Q: The target is UPF0147 protein GQ566_00045, from unclassified Methanosarcinales, or possibly one domain of it, and the binder is a nanobody.

Target sequence: MMPMSIKETVEQCNIILDTILNDTSVPRNIRHAADEIKKNLSNENESISFRAATSLNILNKITNDPNMPMHTRTLVWNLASQFEMIAVEE

Starting nanobody: DVQLVESGGGLVHPGGSLRLSCAASGRTFSIHAMGWFRQAPGKDREFVAAILRLLGFTYYADSVQGRFTISRDNDKNSVYLQMNSLKPEDTAVYYCAALVVAGSGGGLGNYDYWGRGTQVTVSS

Predicted structure:
Amino acid sequence: MMPMSIKETVEQCNIILDTILNDTSVPRNIRHAADEIKKNLSNENESISFRAATSLNILNKITNDPNMPMHTRTLVWNLASQFEMIAVEE
Amino acid sequence: DVQLVESGGGLVHPGGSLRLSCAASGRTFSIHAMGWFRQAPGKDREFVAAILRLLGFTYYADSVQGRFTISRDNDKNSVYLQMNSLKPEDTAVYYCAALVVAGSGGGLGNYDYWGRGTQVTVSS
């Protein structure tokens, strides 16, 4: 399987983030983190690697929250994996 | 292109501890994540734990959270699973897996390379 482009990866991340934001079973602090990440990804004044690294810092704060539903933890892992790849590509 | 070799399995009493190791070789620079899965007789393979290679994010299945710890040594291209407070239901063959492709469809069950497994038995 060939890797996705950075643009495609960011688009997929935004879809995942919207899924979290729209899920009423997800605690508010986790939905806030997803919203903050979307804002960081939209900030075209920063490099994509910087945006990904900043987003990883936000994810790190919530990744082991015991109130996070299992299906959301899977989504957060996928986000972290994609952001880690983007953050180191420059 | 990536080979994975597990070690450290064995027989232990309930409440005991074991430390599993997985050494990666070959094109290890392409690895984005490594993880552990397990399969008990007659059951589906299930996710146990995973760690991102560069920044070290970890993720655990609910059944092992707080008892197992995944760690890595990038200089040795290895990951470890420290298993504490072992229970009979932890009995399984434990597999090391490596993910080299990030992006869509990537997930806890879509790893690209797998080891042969190491047996862990927790019995009175």

Where do the two meet?

A: On a helical surface of the target, mainly L56 to T63 and M70 to V88. The nanobody, numbered sequentially along its chain, faces it with CDR2, helped by CDR1, CDR3 and the framework. All structures and effects here are computed, not measured, with each effect resting on a model's assessment of the predicted interface.

Q: What do F57H in CDR2 and G106I in CDR3 do?

A: The pair is predicted to be deleterious, so the starting design remains the current lead. F57 lies against target L56, L59, N60, T63 and A80, and G106 has a backbone hydrogen bond to target N78. The mutant cannot be placed reliably. Histidine may be too polar for that patch, or isoleucine too bulky for the loop.

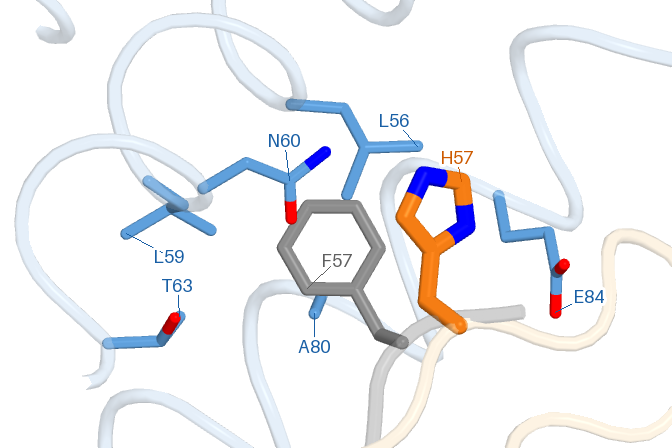
F57H near target L56, L59, N60, T63 and A80, with the old side chain gray, the new one orange and target residues blue. Dashes in these pictures mark polar contacts in a single prediction; some don't hold up in repeat predictions, and the text doesn't count them.

Q: What about V100T and G105P, both in CDR3?

A: Together they are predicted to be beneficial, and both enter the current lead. G105 only grazes target Q12, whereas P105 rests against target W77. T100 brushes target M85, where valine has no steady contact. Proline stiffens a loop and stacks well on aromatic rings, a plausible explanation, though the pose also shifts and neither substitution is isolated.

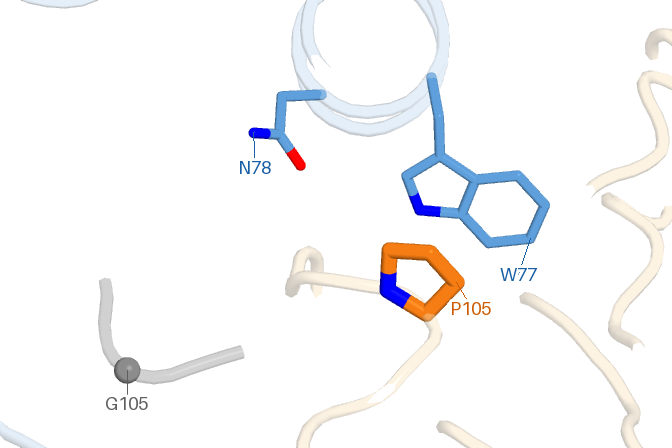
G105P beside target W77 and N78, with the old binder laid onto the new pose.

Q: How does a mutant with L55R in CDR2 and V101R in CDR3 fare?

A: It is predicted to be beneficial and becomes the current lead. R55 keeps leucine's backbone hydrogen bond to target E84 and trades contacts with target N60 and T63 for L56 and E84. It also hydrogen-bonds to target N57 and the backbone of A53, while binder F57 regains target L56, L59 and N60. Position 101 only skims target M85 either way, so arginine's long, polar reach at 55 is the likelier cause.

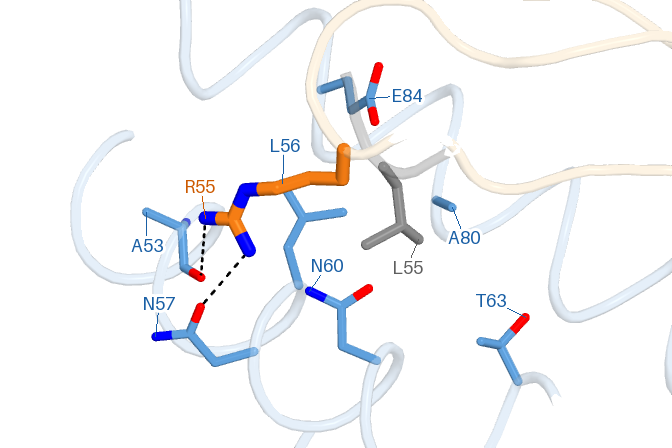
L55R among target A53, L56, N57, N60, T63 and E84.

Q: And A102G with S104Y, in CDR3?

A: This pair is predicted to be strongly deleterious. A102 sits against target S81, but glycine hardly reaches S81 or M85. Y104 meets target T74, where serine lightly touches W77 and N78. A lost methyl group, a looser loop or the added bulk could each be responsible.

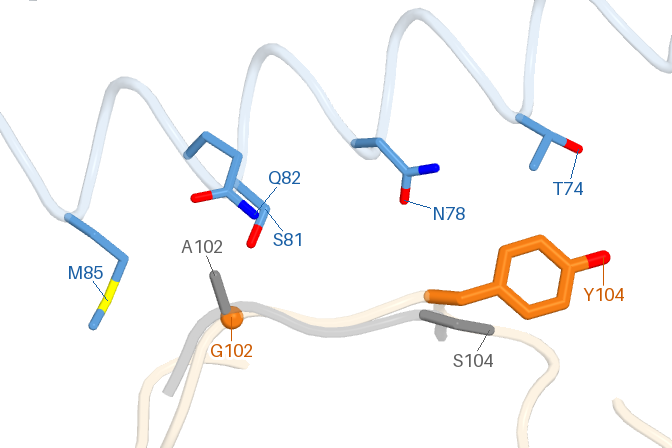
A102G and S104Y near target T74, N78, S81 and M85.

Q: What happens with L52Y in CDR2 and P105Y in CDR3?

A: The combination is predicted to be severely deleterious. L52 nestles among target W77, A80, S81 and E84, and P105 also leans on W77. No dependable arrangement emerges for the mutant. Two large rings may overcrowd the space around that tryptophan.

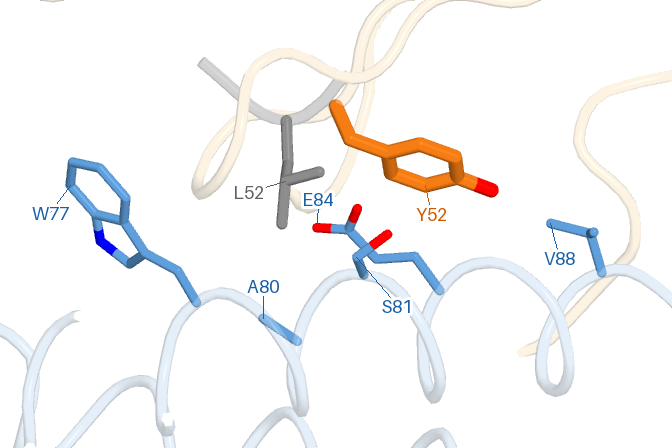
L52Y beside target W77, A80, S81 and E84.

Q: What does A102W do alone?

A: It is predicted to be deleterious. Tryptophan retains alanine's contact with target S81 and adds N78 and Q82, so more contact need not mean a better interface. These polar neighbours may be poor partners for a large ring.

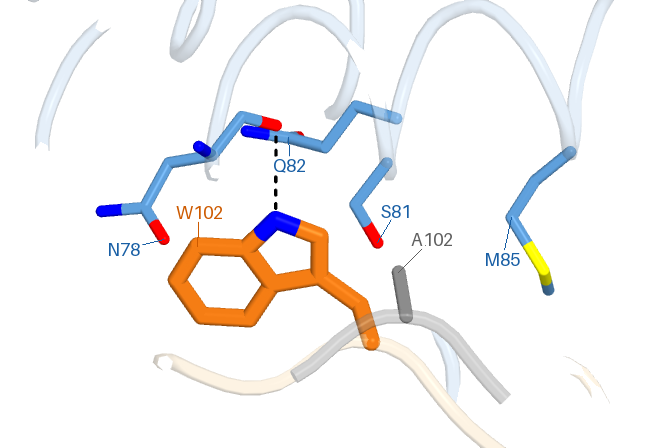
A102W near target N78, S81, Q82 and M85.

Q: How about F57Y and T58N in CDR2?

A: These are predicted to be highly deleterious, and the mutant's position on the target is uncertain. F57 covers the largely nonpolar patch around target L56, L59 and A80, while T58 scarcely meets target W77. Burying a tyrosine hydroxyl could be costly, but the asparagine may contribute too.

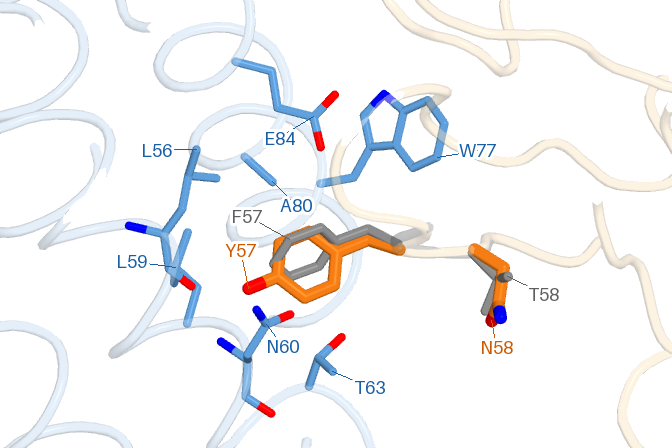
F57Y and T58N near target L56, L59, N60, T63, W77 and A80, with the mutant laid onto the earlier design's pose.

Q: What is the effect of L54D, also in CDR2?

A: L54D is predicted to be strongly deleterious. Leucine lies against target E84 and V88 and hydrogen-bonds to E84 through its backbone. Aspartate instead brings a negative charge close to that glutamate. Repulsion and lost nonpolar contact probably explain the result.

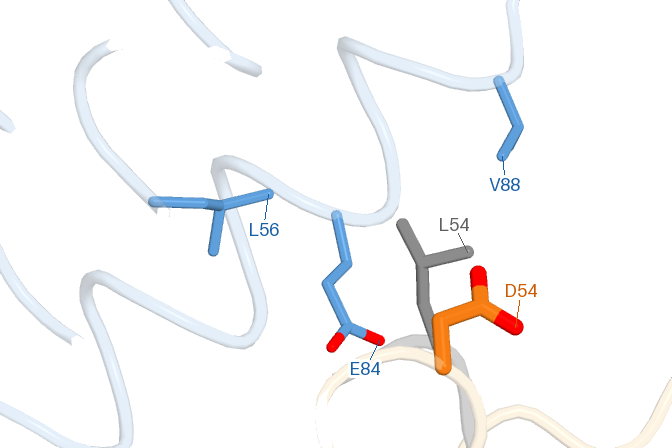
L54D beside target L56, E84 and V88.

Q: And L52E with R55Q, in the same loop?

A: That mutant is predicted to be severely deleterious, with no trustworthy placement. Glutamate replaces the leucine that contacts target W77, A80, S81 and E84, and may repel E84. Glutamine lacks the charge and reach of R55, which extends to target A53 and N57. Either could do the damage.

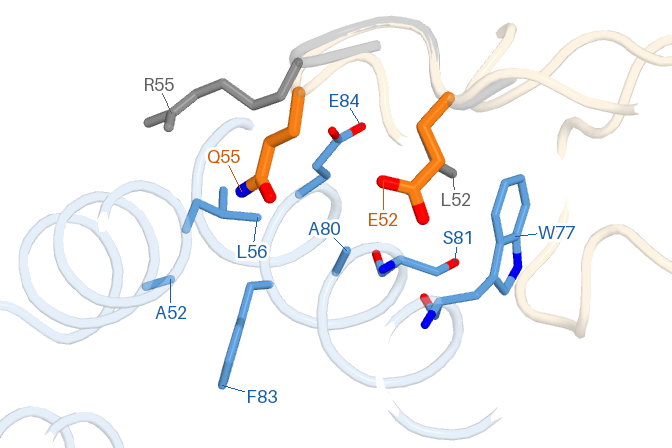
L52E and R55Q near target A52, L56, W77, A80, S81 and E84, with the mutant laid onto the earlier design's pose.

Q: What comes of A50F and L52V in CDR2?

A: The pair is predicted to be very deleterious. A50 and L52 both contact target W77, and the model cannot settle on a complex once they change. Phenylalanine may not fit where alanine does, and the shorter valine may leave a gap.

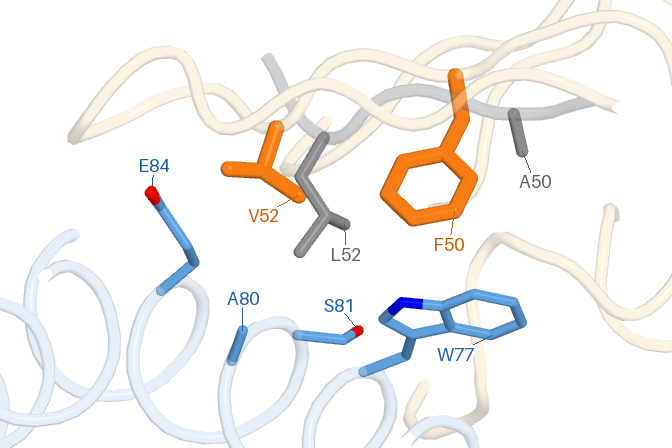
A50F and L52V around target W77, A80, S81 and E84.

Q: What about R55M with F57W?

A: They are predicted to be strongly deleterious. M55 keeps the backbone hydrogen bond to target E84 but loses arginine's bonds to target A53 and N57. W57 gives up target L56, reaches V76 and hydrogen-bonds to N60. Binder A50 and G103 lose their contacts with target W77, with G103 bonding to S81 instead. The missing polar bonds or displacement by the larger ring could account for the decline.

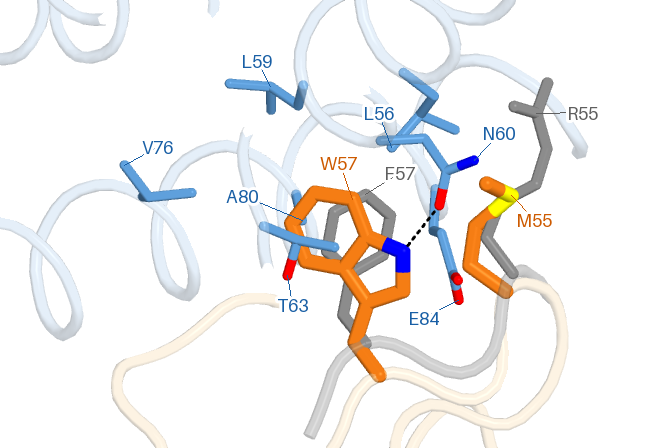
R55M and F57W near target L56, L59, N60, T63, V76, A80 and E84.

Q: How does A102L fare?

A: Leucine here is predicted to be deleterious. It extends alanine's contact with target S81 to Q82 and M85, but binder G103 loses its backbone hydrogen bond to target W77. As with tryptophan, the extra bulk may sit poorly between loop and helix.

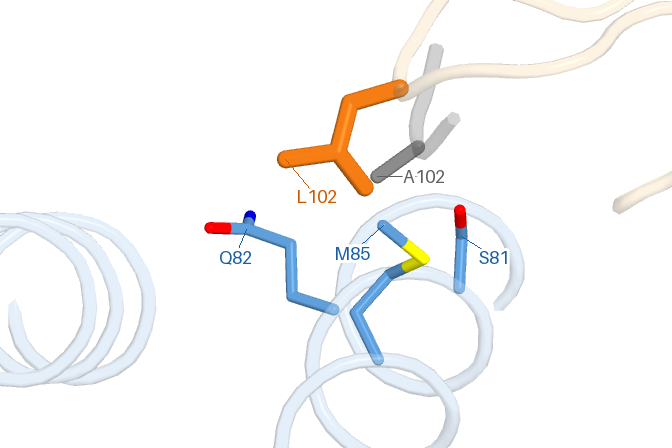
A102L against target S81, Q82 and M85.

Q: What does T58D do in CDR2?

A: It is predicted to be neutral and is not carried forward. Both side chains only graze target W77, which may be why a charge is tolerated. Nearby changes seem to balance: binder F57 gains a backbone hydrogen bond to target W77, binder A50 loses W77, and binder G103 switches its bond from W77 to S81.

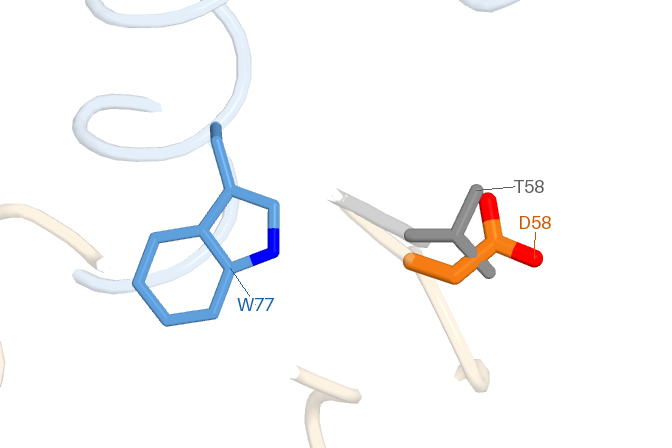
T58D beside target W77.

Q: And L52V combined with P105S?

A: This mutant is predicted to be heavily deleterious, and its placement is unresolved. Both substitutions alter side chains that rest on target W77, shortening the leucine and opening the proline ring. Valine at 52 again accompanies a large decline, though it never appears alone.

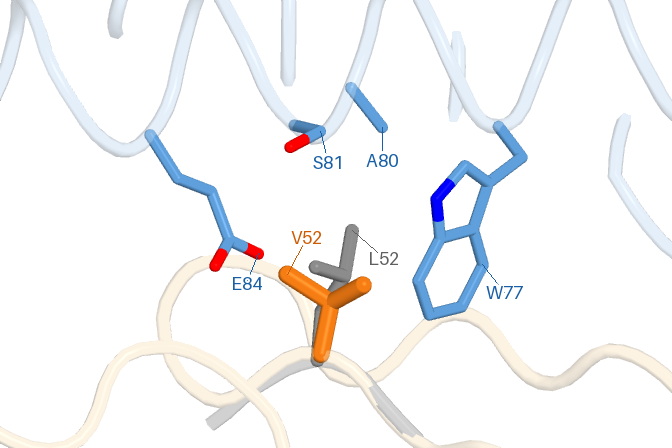
L52V near target W77, A80, S81 and E84, with the mutant laid onto the earlier design's pose.

Q: What about A102Y?

A: Tyrosine is predicted to be deleterious. Beyond alanine's contact with target S81, it reaches M4, Q82 and M85. Like tryptophan and leucine, it adds contact without benefit. The contacts do not show why, but the pattern suggests that this position suits a small side chain.

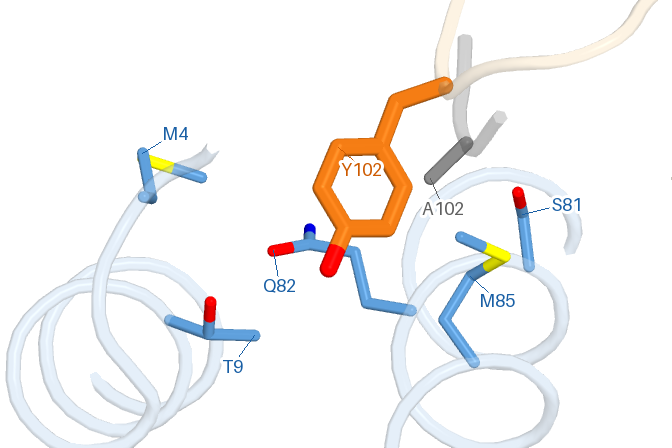
A102Y near target M4, T9, S81, Q82 and M85.

Q: What follows from H32Y in CDR1 and L54K in CDR2?

A: Together they are predicted to be strongly deleterious, leaving no credible docked structure. H32 hydrogen-bonds to the side chain and backbone of target S81 and touches E84 and M85, a geometry tyrosine may be unable to copy. Lysine might seem to suit target E84, but it replaces the leucine lying against E84 and V88. The two effects cannot be separated.

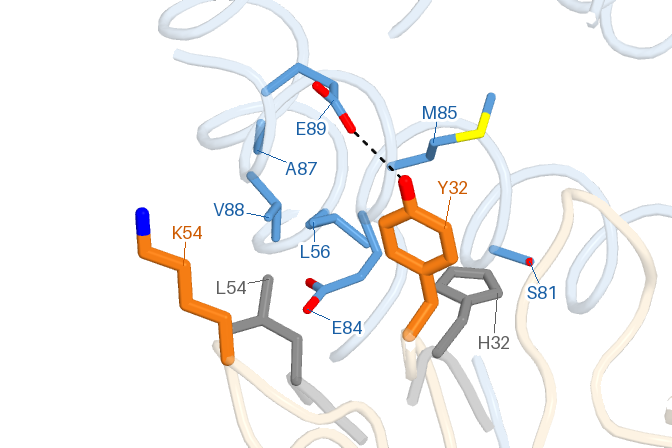
H32Y and L54K near target S81, E84, M85 and V88.

Q: What if R101V and P105G restore those starting residues?

A: The double reversion is predicted to be highly deleterious. Position 101 still just brushes target M85. G105 loses proline's contact with target W77 and only skims S81 and M85, while binder G103 loses its backbone hydrogen bond to W77. This points toward the proline, without excluding a role for the arginine.

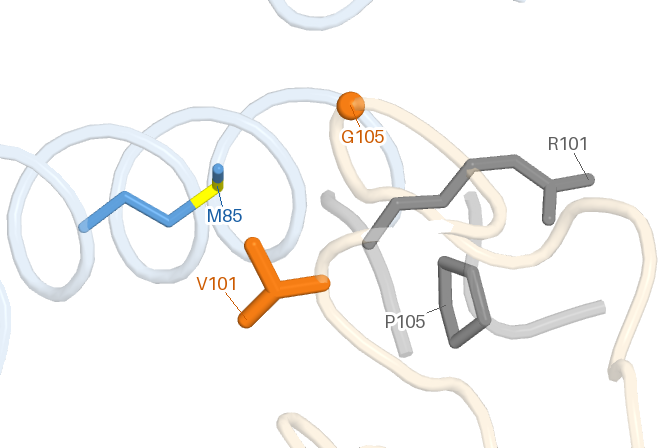
R101V and P105G near target M85, with the old binder laid onto the new pose.

Q: And S104P in CDR3?

A: S104P is predicted to be beneficial and joins the current lead. Like serine, proline makes only glancing contact with target W77 and N78. However, binder A102 gains target M85, and binder G103 gains a backbone hydrogen bond to target S81. The effect is probably indirect, with proline holding the loop in a suitable shape.

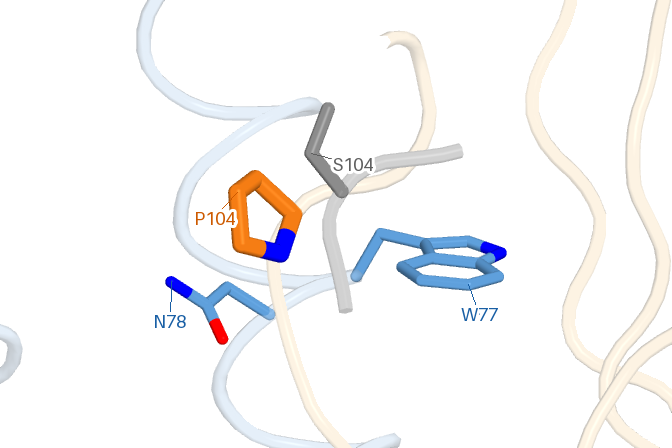
S104P beside target W77 and N78.

Q: Which design is best overall?

A: The one carrying L55R, V100T, V101R, S104P and G105P. It is predicted to be far better than the start, although its modelled interface is only moderately confident and real binding is unknown.

Final nanobody: DVQLVESGGGLVHPGGSLRLSCAASGRTFSIHAMGWFRQAPGKDREFVAAILRLRGFTYYADSVQGRFTISRDNDKNSVYLQMNSLKPEDTAVYYCAALTRAGPPGGLGNYDYWGRGTQVTVSS

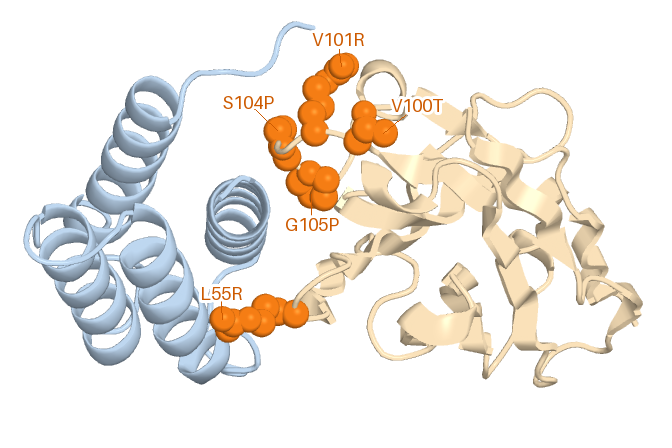
The whole final complex, with the target pale blue, the binder pale orange and side chains that differ from the start as orange spheres.

Q: What does this target want from a binder?

A: The predictions favor compact nonpolar side chains around target W77, supplied by binder A33, A50, L52 and P105, with Y59 alongside hydrogen-bonding to target T74. They favor phenylalanine at binder 57 for the patch of target L56, L59, N60, T63 and A80. Target E84 takes backbone hydrogen bonds from binder L54 and R55, and that long arginine also bonds to target N57. Target S81 pairs with binder H32 and the backbone of G103. In CDR3, the preference is for a small alanine at 102 and prolines at 104 and 105, which probably steady the loop.

The predictions argue against an acidic side chain at binder 54, near target E84, and against bulk at 102, whereas 58 tolerates aspartate. Replacing H32, A50, L52, R55, F57 or P105 also looks risky, though that evidence comes only from paired substitutions.